# Mutating a minibinder against an Sce7726 family protein

The target was an Sce7726 family protein from Ramlibacter henchirensis.

Target sequence: MFEELQIEHGSARVDLALIGSELQAYELKSDADDFGRLHNQIHAYNRVFDRITIVTGPLHAQGALKIVPSWWGVMCVSRNAAGALVGETLREASLHDRQDPQSIAMLLWRDEALLALQAEAEQHKTSTRATRTQLQAELARTLGLSALRTAVAQFLLNRTFSIKVPTRSAPSGGLSHPDANYLDSRFQL

Starting minibinder: KIEIPAEILKKFDGDLSENEAILLFIFMENIDEFKEAIKNGDKKKIIELFKKGSKFVKKYLKKLE

This is the structural model for those sequences.
């Protein structure tokens, strides 16, 4: 699922989040952009996402390799002399261990955090009256990072996108493909 | 490394801005059907997926603006 995602209670914004079995982020830096604010954003991205890729034009590609952490992917999109559009992965994104359970839990709505807690513990009576913030904090303390990431991804995938798509996840002939389901997960309603 | 030939780009009636091109490659990179079509040299499938992806990217960007 691709989405502009607010993190840390809206104090930071990710250009594009991809929600699947992992939480992925893409930071877009066209040739017209600069790197002035990137250092301030790197920590916020690391606290939430499992894989992070910066995508640049040709002018910034080598600079990006030097600036972003080694676990960030770097991709360059350009046009060659023939006018073809070329995407090249200069470094693959890799998993890292800088994630913060509290920051990940803050992505959930109150009811989602409550449901996730009820799946793990018997404290659902106490939790049913707790605030969103209290439930998020308890979830972050209760679940291991892997379980928390999986639960958050599942709830985000169940949310309705702002862009409607045809209902093409149905197994109707060659249009319904597992890989097309990944893109359709971007559009799941 | 993924390449979309200029002849395919011309079929879609317009230049992609740099941001549109970046988003298009992000979407296509995350579609296994597209990766398989590139691997197999299936030009008809590549054109189909690019056209669908390009329409989505333009719609997505308009919604953000």
């Amino acid at each position: 699922m691709f989405e502009e995602l607010q993190i840390e209670h809206g104090s930071a914004r990710v250009d594009l989040a991809l929600i699947g079995s992992e939480l992925q982020a893409y930071e877009l830096k066209s040739d017209a952009d600069d790197f002035g604010r990137l250092h301030n954003q790197i920590h916020a991205y690391n606290r939430v996402f499992d894989r992070i890729t910066i995508v640049t034009g040709p002018l910034h590609a080598q600079g990006a390799l030097k600036i972003v952490p080694s676990w960030w992917g770097v991709m360059c999109v350009s046009r060659n002399a023939a006018g073809a559009l070329v995407g090249e992965t200069l470094r693959e994104a890799s998993l890292h261990d800088r994630q913060d359970p509290q920051s990940i839990a803050m992505l959930l709505w109150r009811d989602e955090a409550l449901l996730a807690l009820q799946a793990e513990a018997e404290q659902h009576k106490t939790s049913t009256r707790a605030t969103r913030t209290q439930l998020q904090a308890e979830l972050a303390r209760t679940l291991g990072l892997s379980a928390l990431r999986t639960a958050v991804a599942q709830f985000l995938l169940n949310r309705t996108f702002s862009i409607k798509v045809p209902t093409r996840s149905a197994p109707s002939g060659g249009l319904s493909h597992p890989d097309a389901n990944y893109l359709d997960s971007r559009f799941q309603l | 490394k993924i390449e979309i030939p200029a002849e395919i780009l011309k079929k879609f009636d317009g230049d992609l801005s740099e941001n549109e091109a970046i988003l298009l490659f992000i979407f296509m990179e995350n579609i296994d059907e597209f990766k398989e079509a590139i691997k197999n040299g299936d030009k008809k499938k590549i054109i189909e997926l690019f056209k669908k992806g390009s329409k989505f990217v333009k719609k997505y960007l308009k919604k953000l603006e």

Every structure and binding outcome here was predicted by computation, and none was measured.

Variant 1. The starting binder, the first template, received Leu16 to Ala and Leu64 to Lys. Its loop residue Leu16 had made a backbone hydrogen bond to target Arg79, while Leu64 in helix 4 grazed target Glu4. Relative to the template, predicted affinity fell sharply. No reliable pose emerged. Alanine retains the backbone groups, so lost leucine packing within the binder may have mattered.

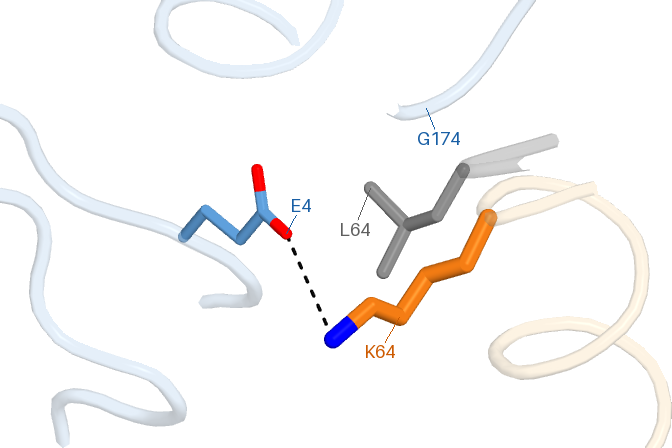
Leu64 to Lys near target Glu4 and Gly174, with the old side chain gray, the new one orange and target residues blue. Here and below, any dashes link polar atoms that lie close in one sampled model; the discussion ignores those that don't recur across predictions.

Variant 2. Ala21 to Thr and Ile26 to Tyr altered helix 2, where Ala21 had touched target Leu85 and Ile26 had rested against target Phe2, Leu16, Tyr26 and Val55. The predicted effect was a large loss of affinity. The complex could not be modelled confidently. Tyrosine may have crowded this hydrophobic patch, and threonine suits helices poorly.

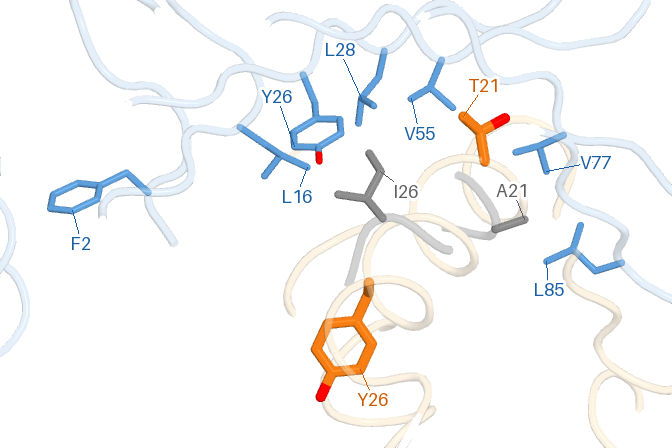
Ile26 to Tyr and Ala21 to Thr, with target Phe2, Tyr26, Val55 and Leu85.

Variant 3. Ile26 to Ala was paired with Tyr60 to Gln. Both original residues had contacted target Leu16, Tyr60 doing so from helix 4. This binder was predicted to grip less firmly than the template. Its placement was uncertain, plausibly because both mutations removed nonpolar surface from the same patch.

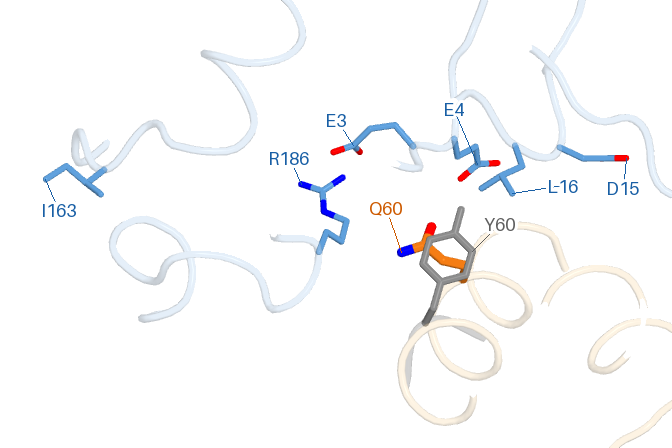
Tyr60 to Gln near target Glu4, Asp15 and Leu16.

Variant 4. Pro5 to Gly changed a loop residue that brushed target Ala84, and Asp32 to Ala a helix 3 residue without lasting target contact. Predicted affinity dropped far below the template's, with no dependable pose. Glycine may have loosened the loop in which binder Ile2 and Ile4 made backbone hydrogen bonds to a target strand.

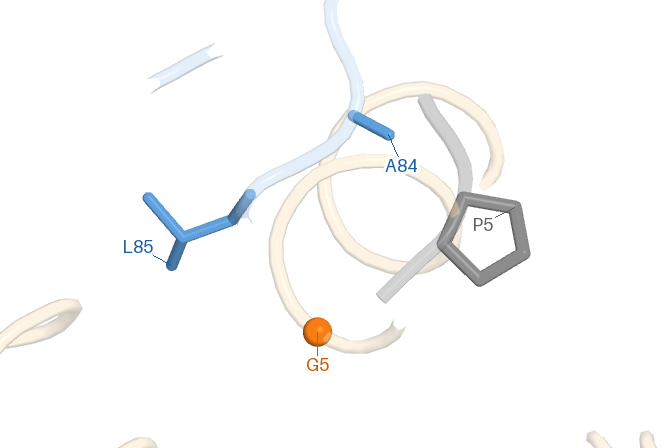
Pro5 to Gly laid onto the template's pose, beside target Ala84 and Leu85.

Variant 5. Phe56 to Asp and Tyr60 to Asp replaced two helix 4 aromatics, of which only Tyr60 steadily touched the target, at Leu16. Together they lowered predicted affinity. Neither aspartate engaged the target, and the pose shifted: binder Asn30 gained a hydrogen bond to target Gln24, but binder Glu18 and Ile22 lost target Asp31 and Leu28, respectively. Short, charged side chains probably could not replace aromatic packing.

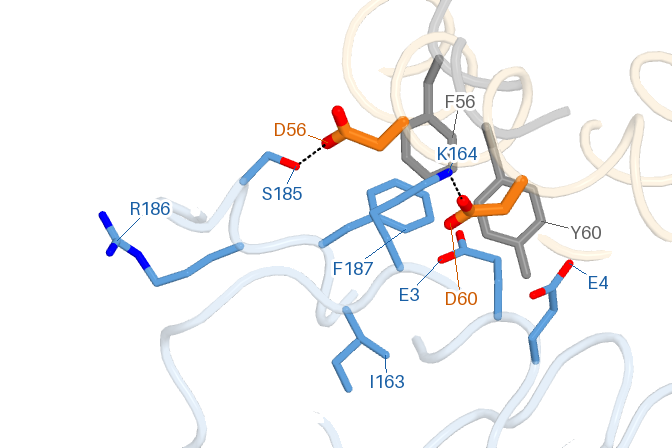
Tyr60 to Asp and Phe56 to Asp, with target Glu3, Glu4, Ile163 and Arg186.

Variant 6. Pro5 to Ala, beside target Ala84, accompanied Glu18 to Arg. In helix 2, Glu18 had lain against target Ser30 and Asp31, hydrogen bonding to the latter's backbone despite their like charges. The modelled grip was much weaker, and no convincing pose was found. Arginine offered a complementary charge, but its bulk or the missing proline may have outweighed that.

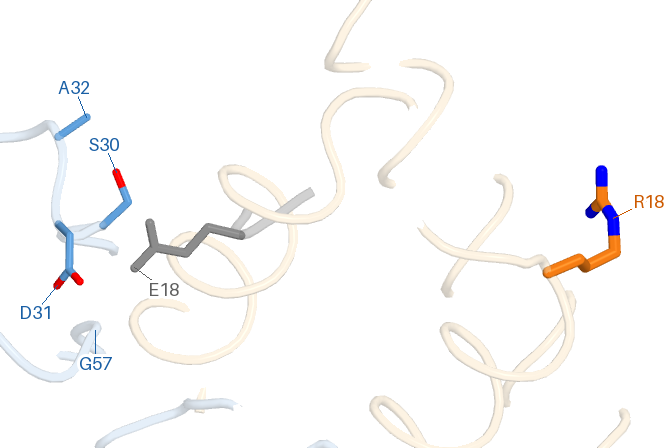
Glu18 to Arg laid onto the template's pose, near target Ser30 and Asp31.

Variant 7. Glu3 to Lys changed a loop residue lying on target Ala84 and Val86, while Glu18 to Phe changed the partner of target Ser30 and Asp31. Predicted affinity declined from the template's. In a shifted pose, Lys3 only skimmed target Leu85 and Val86, and Phe18 met target Val77. Binder Ile26 lost target Val55, and binder Asn30 lost target Phe2. Unable to replace the hydrogen bond, the ring may have pulled helix 2 out of position.

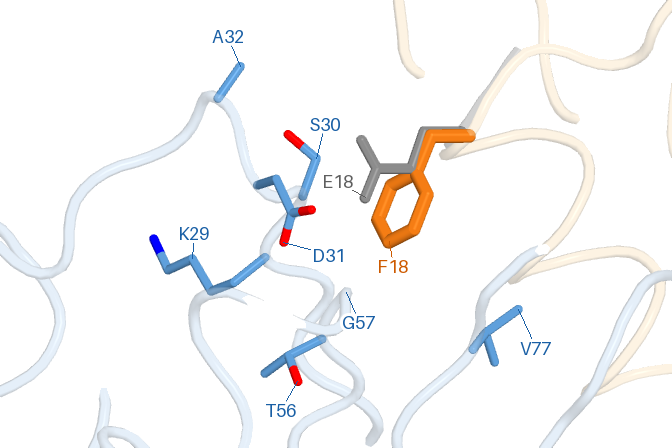
Glu18 to Phe among target Ser30, Asp31 and Val77.

Variant 8. Glu18 to Lys, facing target Ser30 and Asp31, came with Phe56 to Ile, at a position without steady target contact. The computed result was lower affinity, with the pose left unresolved. As with arginine, a positive charge near target Asp31 was apparently not enough, although the second mutation clouded that inference.

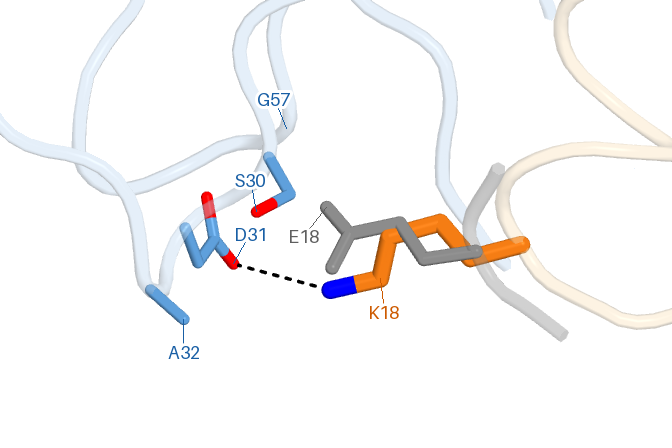
Glu18 to Lys near target Ser30, Asp31 and Ala32.

Variant 9. Ala21 to Glu and Ile22 to Leu altered neighbors in helix 2. Ala21 had touched target Leu85, and Ile22 target Leu28, Ser30, Val55 and Val77. This binder was predicted to grip more firmly and became the template. Both positions kept their partners, and Glu21 added a salt bridge to target Arg79. Binder Glu29 reached target Met75, while binder Glu18 stopped packing against target Asp31. The salt bridge was a plausible cause, though leucine may have contributed.

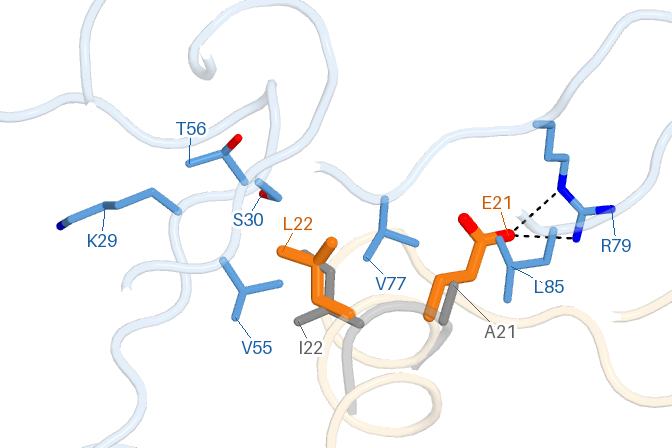
Ile22 to Leu and Ala21 to Glu, with target Val55, Val77, Arg79 and Leu85.

Variant 10. Asn19 to Trp enlarged a helix 2 residue that lightly touched target Leu28, Ser30 and Asp33, and Glu21 to Arg reversed the charge paired with target Arg79. Against the new template, predicted affinity fell steeply. No credible pose remained. Repulsion between the arginines was a likely factor, and tryptophan may have lacked room.

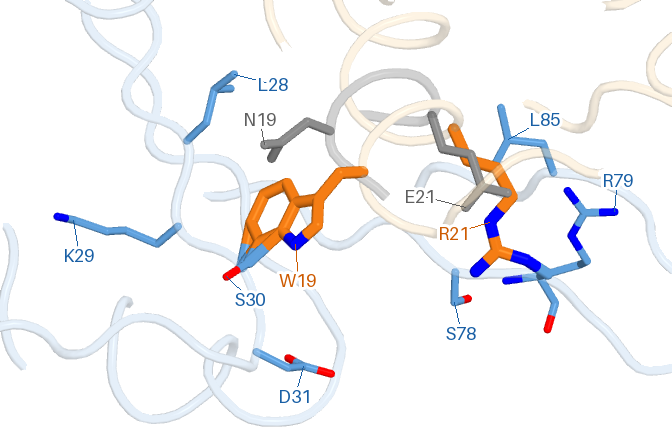
Asn19 to Trp and Glu21 to Arg, with target Leu28, Ser30 and Arg79.

Variant 11. Ile2 to Thr was combined with Glu18 to Leu. Ile2 had shared a backbone hydrogen bond with target Gly87, and Glu18 now hydrogen bonded to target Ser30 and the Ala32 backbone. The pair greatly reduced predicted affinity and left the pose in doubt. Threonine could still bond through its backbone, but leucine's side chain had nothing to offer the polar target loop, a possible explanation.

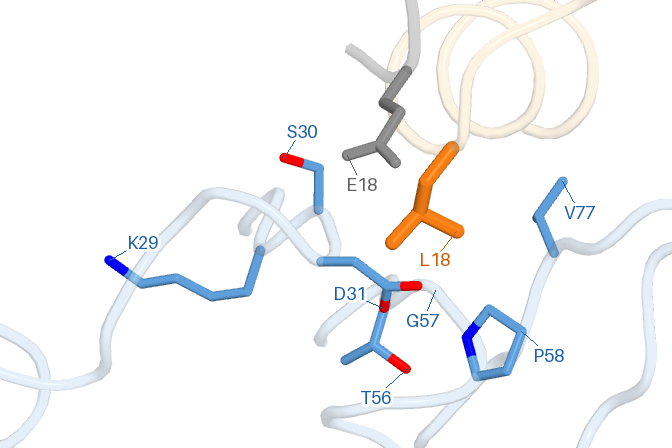
Glu18 to Leu laid onto the template's pose, near target Ser30 and Asp31.

Variant 12. Glu3 to Arg and Pro5 to Asp both changed the N-terminal loop, where Glu3 had contacted target Ala84 and Val86, and Pro5 had grazed Ala84. The predicted grip was far looser than the template's, without a trustworthy pose. Proline's rigidity may again have been missed, but the charge reversal could also have been responsible.

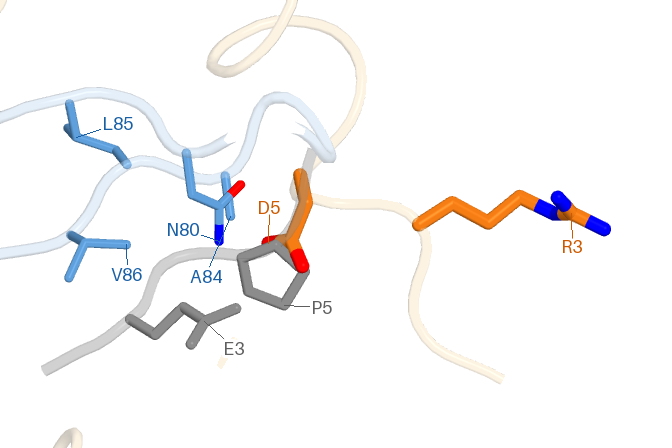
Glu3 to Arg and Pro5 to Asp laid onto the template's pose, beside target Ala84 and Val86.

Variant 13. Pro5 to Trp, at the edge of target Ala84, joined Lys59 to Glu, a helix 4 position with no persistent target contact. Predicted affinity ended well below the template's, and the binder could not be placed reliably. Small, acidic and bulky replacements for Pro5 had now fared alike, suggesting a role in backbone shape, although none was tested alone.

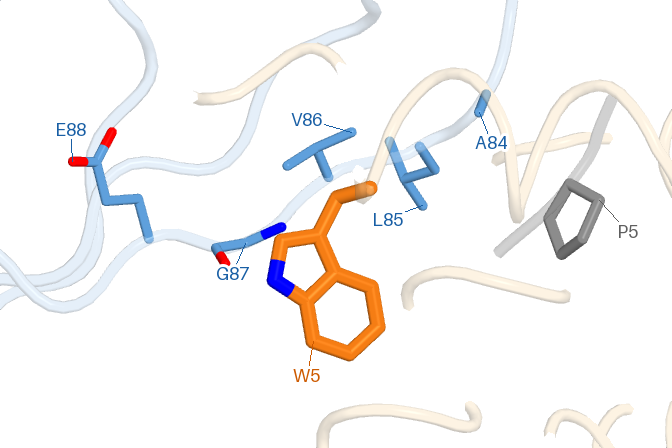
Pro5 to Trp laid onto the template's pose, near target Ala84, Leu85 and Val86.

Variant 14. Glu21 to Phe replaced the partner of target Arg79 and Leu85, and Lys52 to Asn changed a helix 4 residue lacking steady target contact. The effect was a fall in predicted affinity. Phe21 still touched Leu85, but the salt bridge vanished, as did binder Glu29's contact with target Met75. Asn52 made no lasting contact. Nonpolar packing at position 21 seemingly could not substitute for the charge pair.

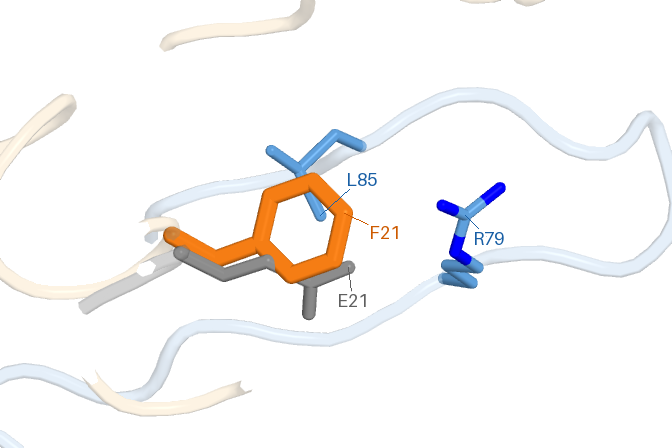
Glu21 to Phe beside target Arg79 and Leu85.

Variant 15. Glu18 to Gln neutralized the residue bonded to target Ser30 and Ala32, close to target Asp31. Ile47 to Glu changed a helix 4 position with no steady target contact. This binder was predicted to grip much more firmly and became the template. Gln18 lay against target Ser30 and hydrogen bonded to both the backbone and side chain of Asp31, while Glu47 stayed off the interface. The pose shifted, bringing binder Leu9 onto target Arg79 and binder Tyr60 onto target Glu4. Binder Ile2, Leu22 and Glu29 lost their respective contacts with target Gly87, Leu28 and Met75. Glutamine probably relieved repulsion while keeping glutamate's shape and adding a hydrogen bond donor, though Glu47 may have helped indirectly.

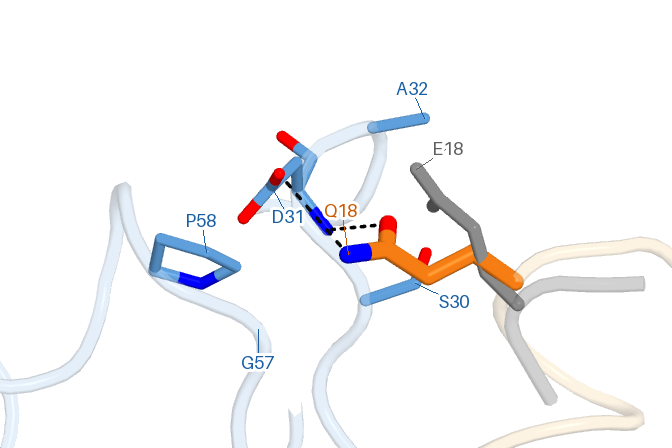
Glu18 to Gln with target Ser30, Asp31 and Ala32.

Variant 16. Glu3 to Asp shortened the residue on target Ala84 and Val86, and Glu29 to Lys reversed a helix 2 charge that skimmed target Met75. Compared with the updated template, predicted affinity was far lower. Asp3 retained only Val86, while Lys29 settled against Met75. These modest contact changes did not explain so large a loss.

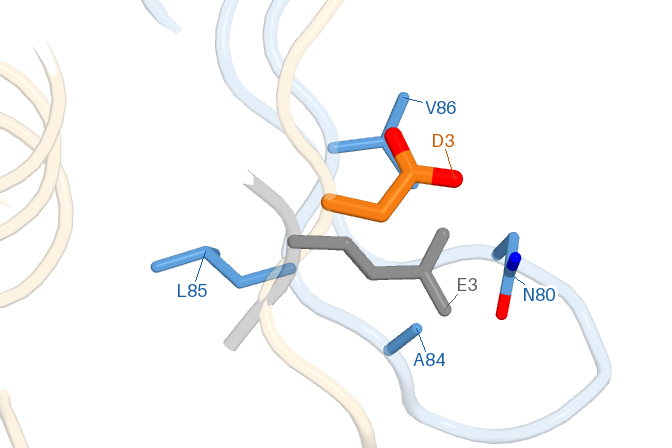
Glu3 to Asp near target Ala84 and Val86.

Variant 17. Leu9 to Gln was paired with Ile26 to Trp. From helix 1, Leu9 had covered target Arg79, Ala84 and Leu85, while Ile26 now touched target Tyr26, Val55 and Met75. The mutations cut predicted affinity severely, leaving no well-defined pose. Glutamine made a greasy contact polar, and the results with alanine, tyrosine and tryptophan together suggested that position 26 suited a medium-sized hydrophobe.

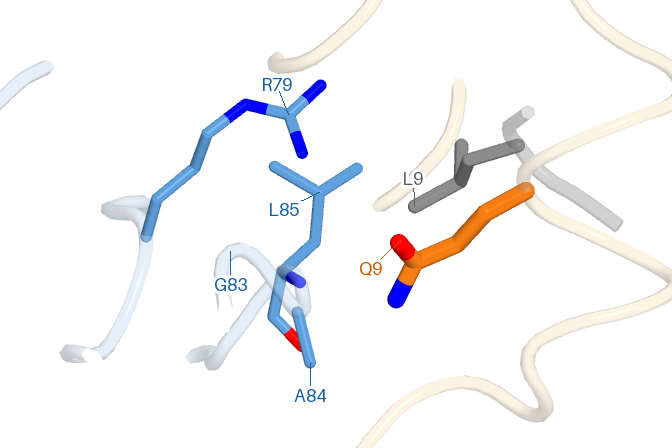
Leu9 to Gln with target Arg79, Ala84 and Leu85.

Variant 18. Glu33 to Gln altered a helix 3 residue that brushed target Leu183, and Leu64 to Met one that rested on target Glu4. The modelled grip was much weaker than the template's. Neither new residue held a target contact, but losing such peripheral contacts hardly accounted for the size of the drop.

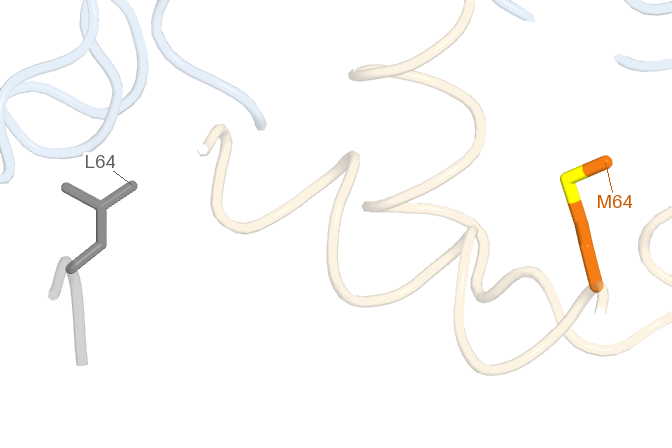
Leu64 to Met, with the old binder laid onto the new pose and no target residue close enough to draw.

Variant 15 was the best overall, with a confidently modelled interface and predicted binding far stronger than at the start. It carried Glu18 to Gln, Ala21 to Glu, Ile22 to Leu and Ile47 to Glu.

Final minibinder: KIEIPAEILKKFDGDLSQNEELLLFIFMENIDEFKEAIKNGDKKKIEELFKKGSKFVKKYLKKLE

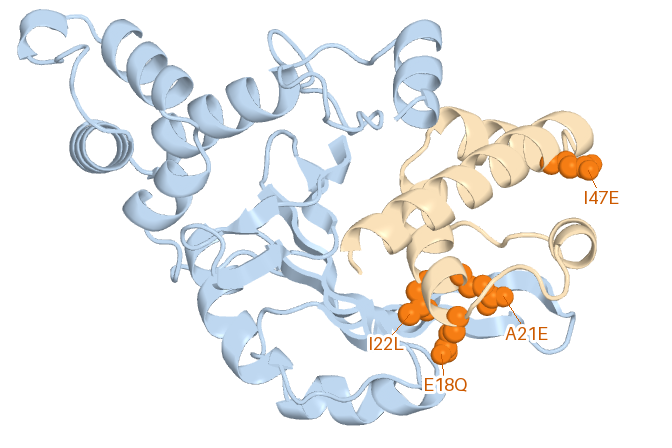
The final complex, with the target pale blue, the binder pale orange and side chains differing from the start as orange spheres.

The predictions favored a hydrophobic helix 2, with binder Leu22, Leu23, Phe25, Ile26 and Phe27 covering a target surface that included Phe2, Leu16, Val55, Met75, Val77 and Leu85. Beside it, they favored a neutral amide at binder position 18 for target Asp31, and glutamate at 21 for target Arg79. Binder Ile4 bonded to the backbone of target Leu85, supported by nonpolar Leu9, while aromatic Tyr60 covered target Leu16 and bonded to the backbones of target Glu4 and Asp15.

The predictions disfavored basic or nonpolar residues at binder position 18, arginine, phenylalanine or threonine at 21, much smaller or larger residues at 26, and replacing Glu3, Pro5, Tyr60 or Leu64. Because every variant carried two mutations, each of these preferences remained an inference.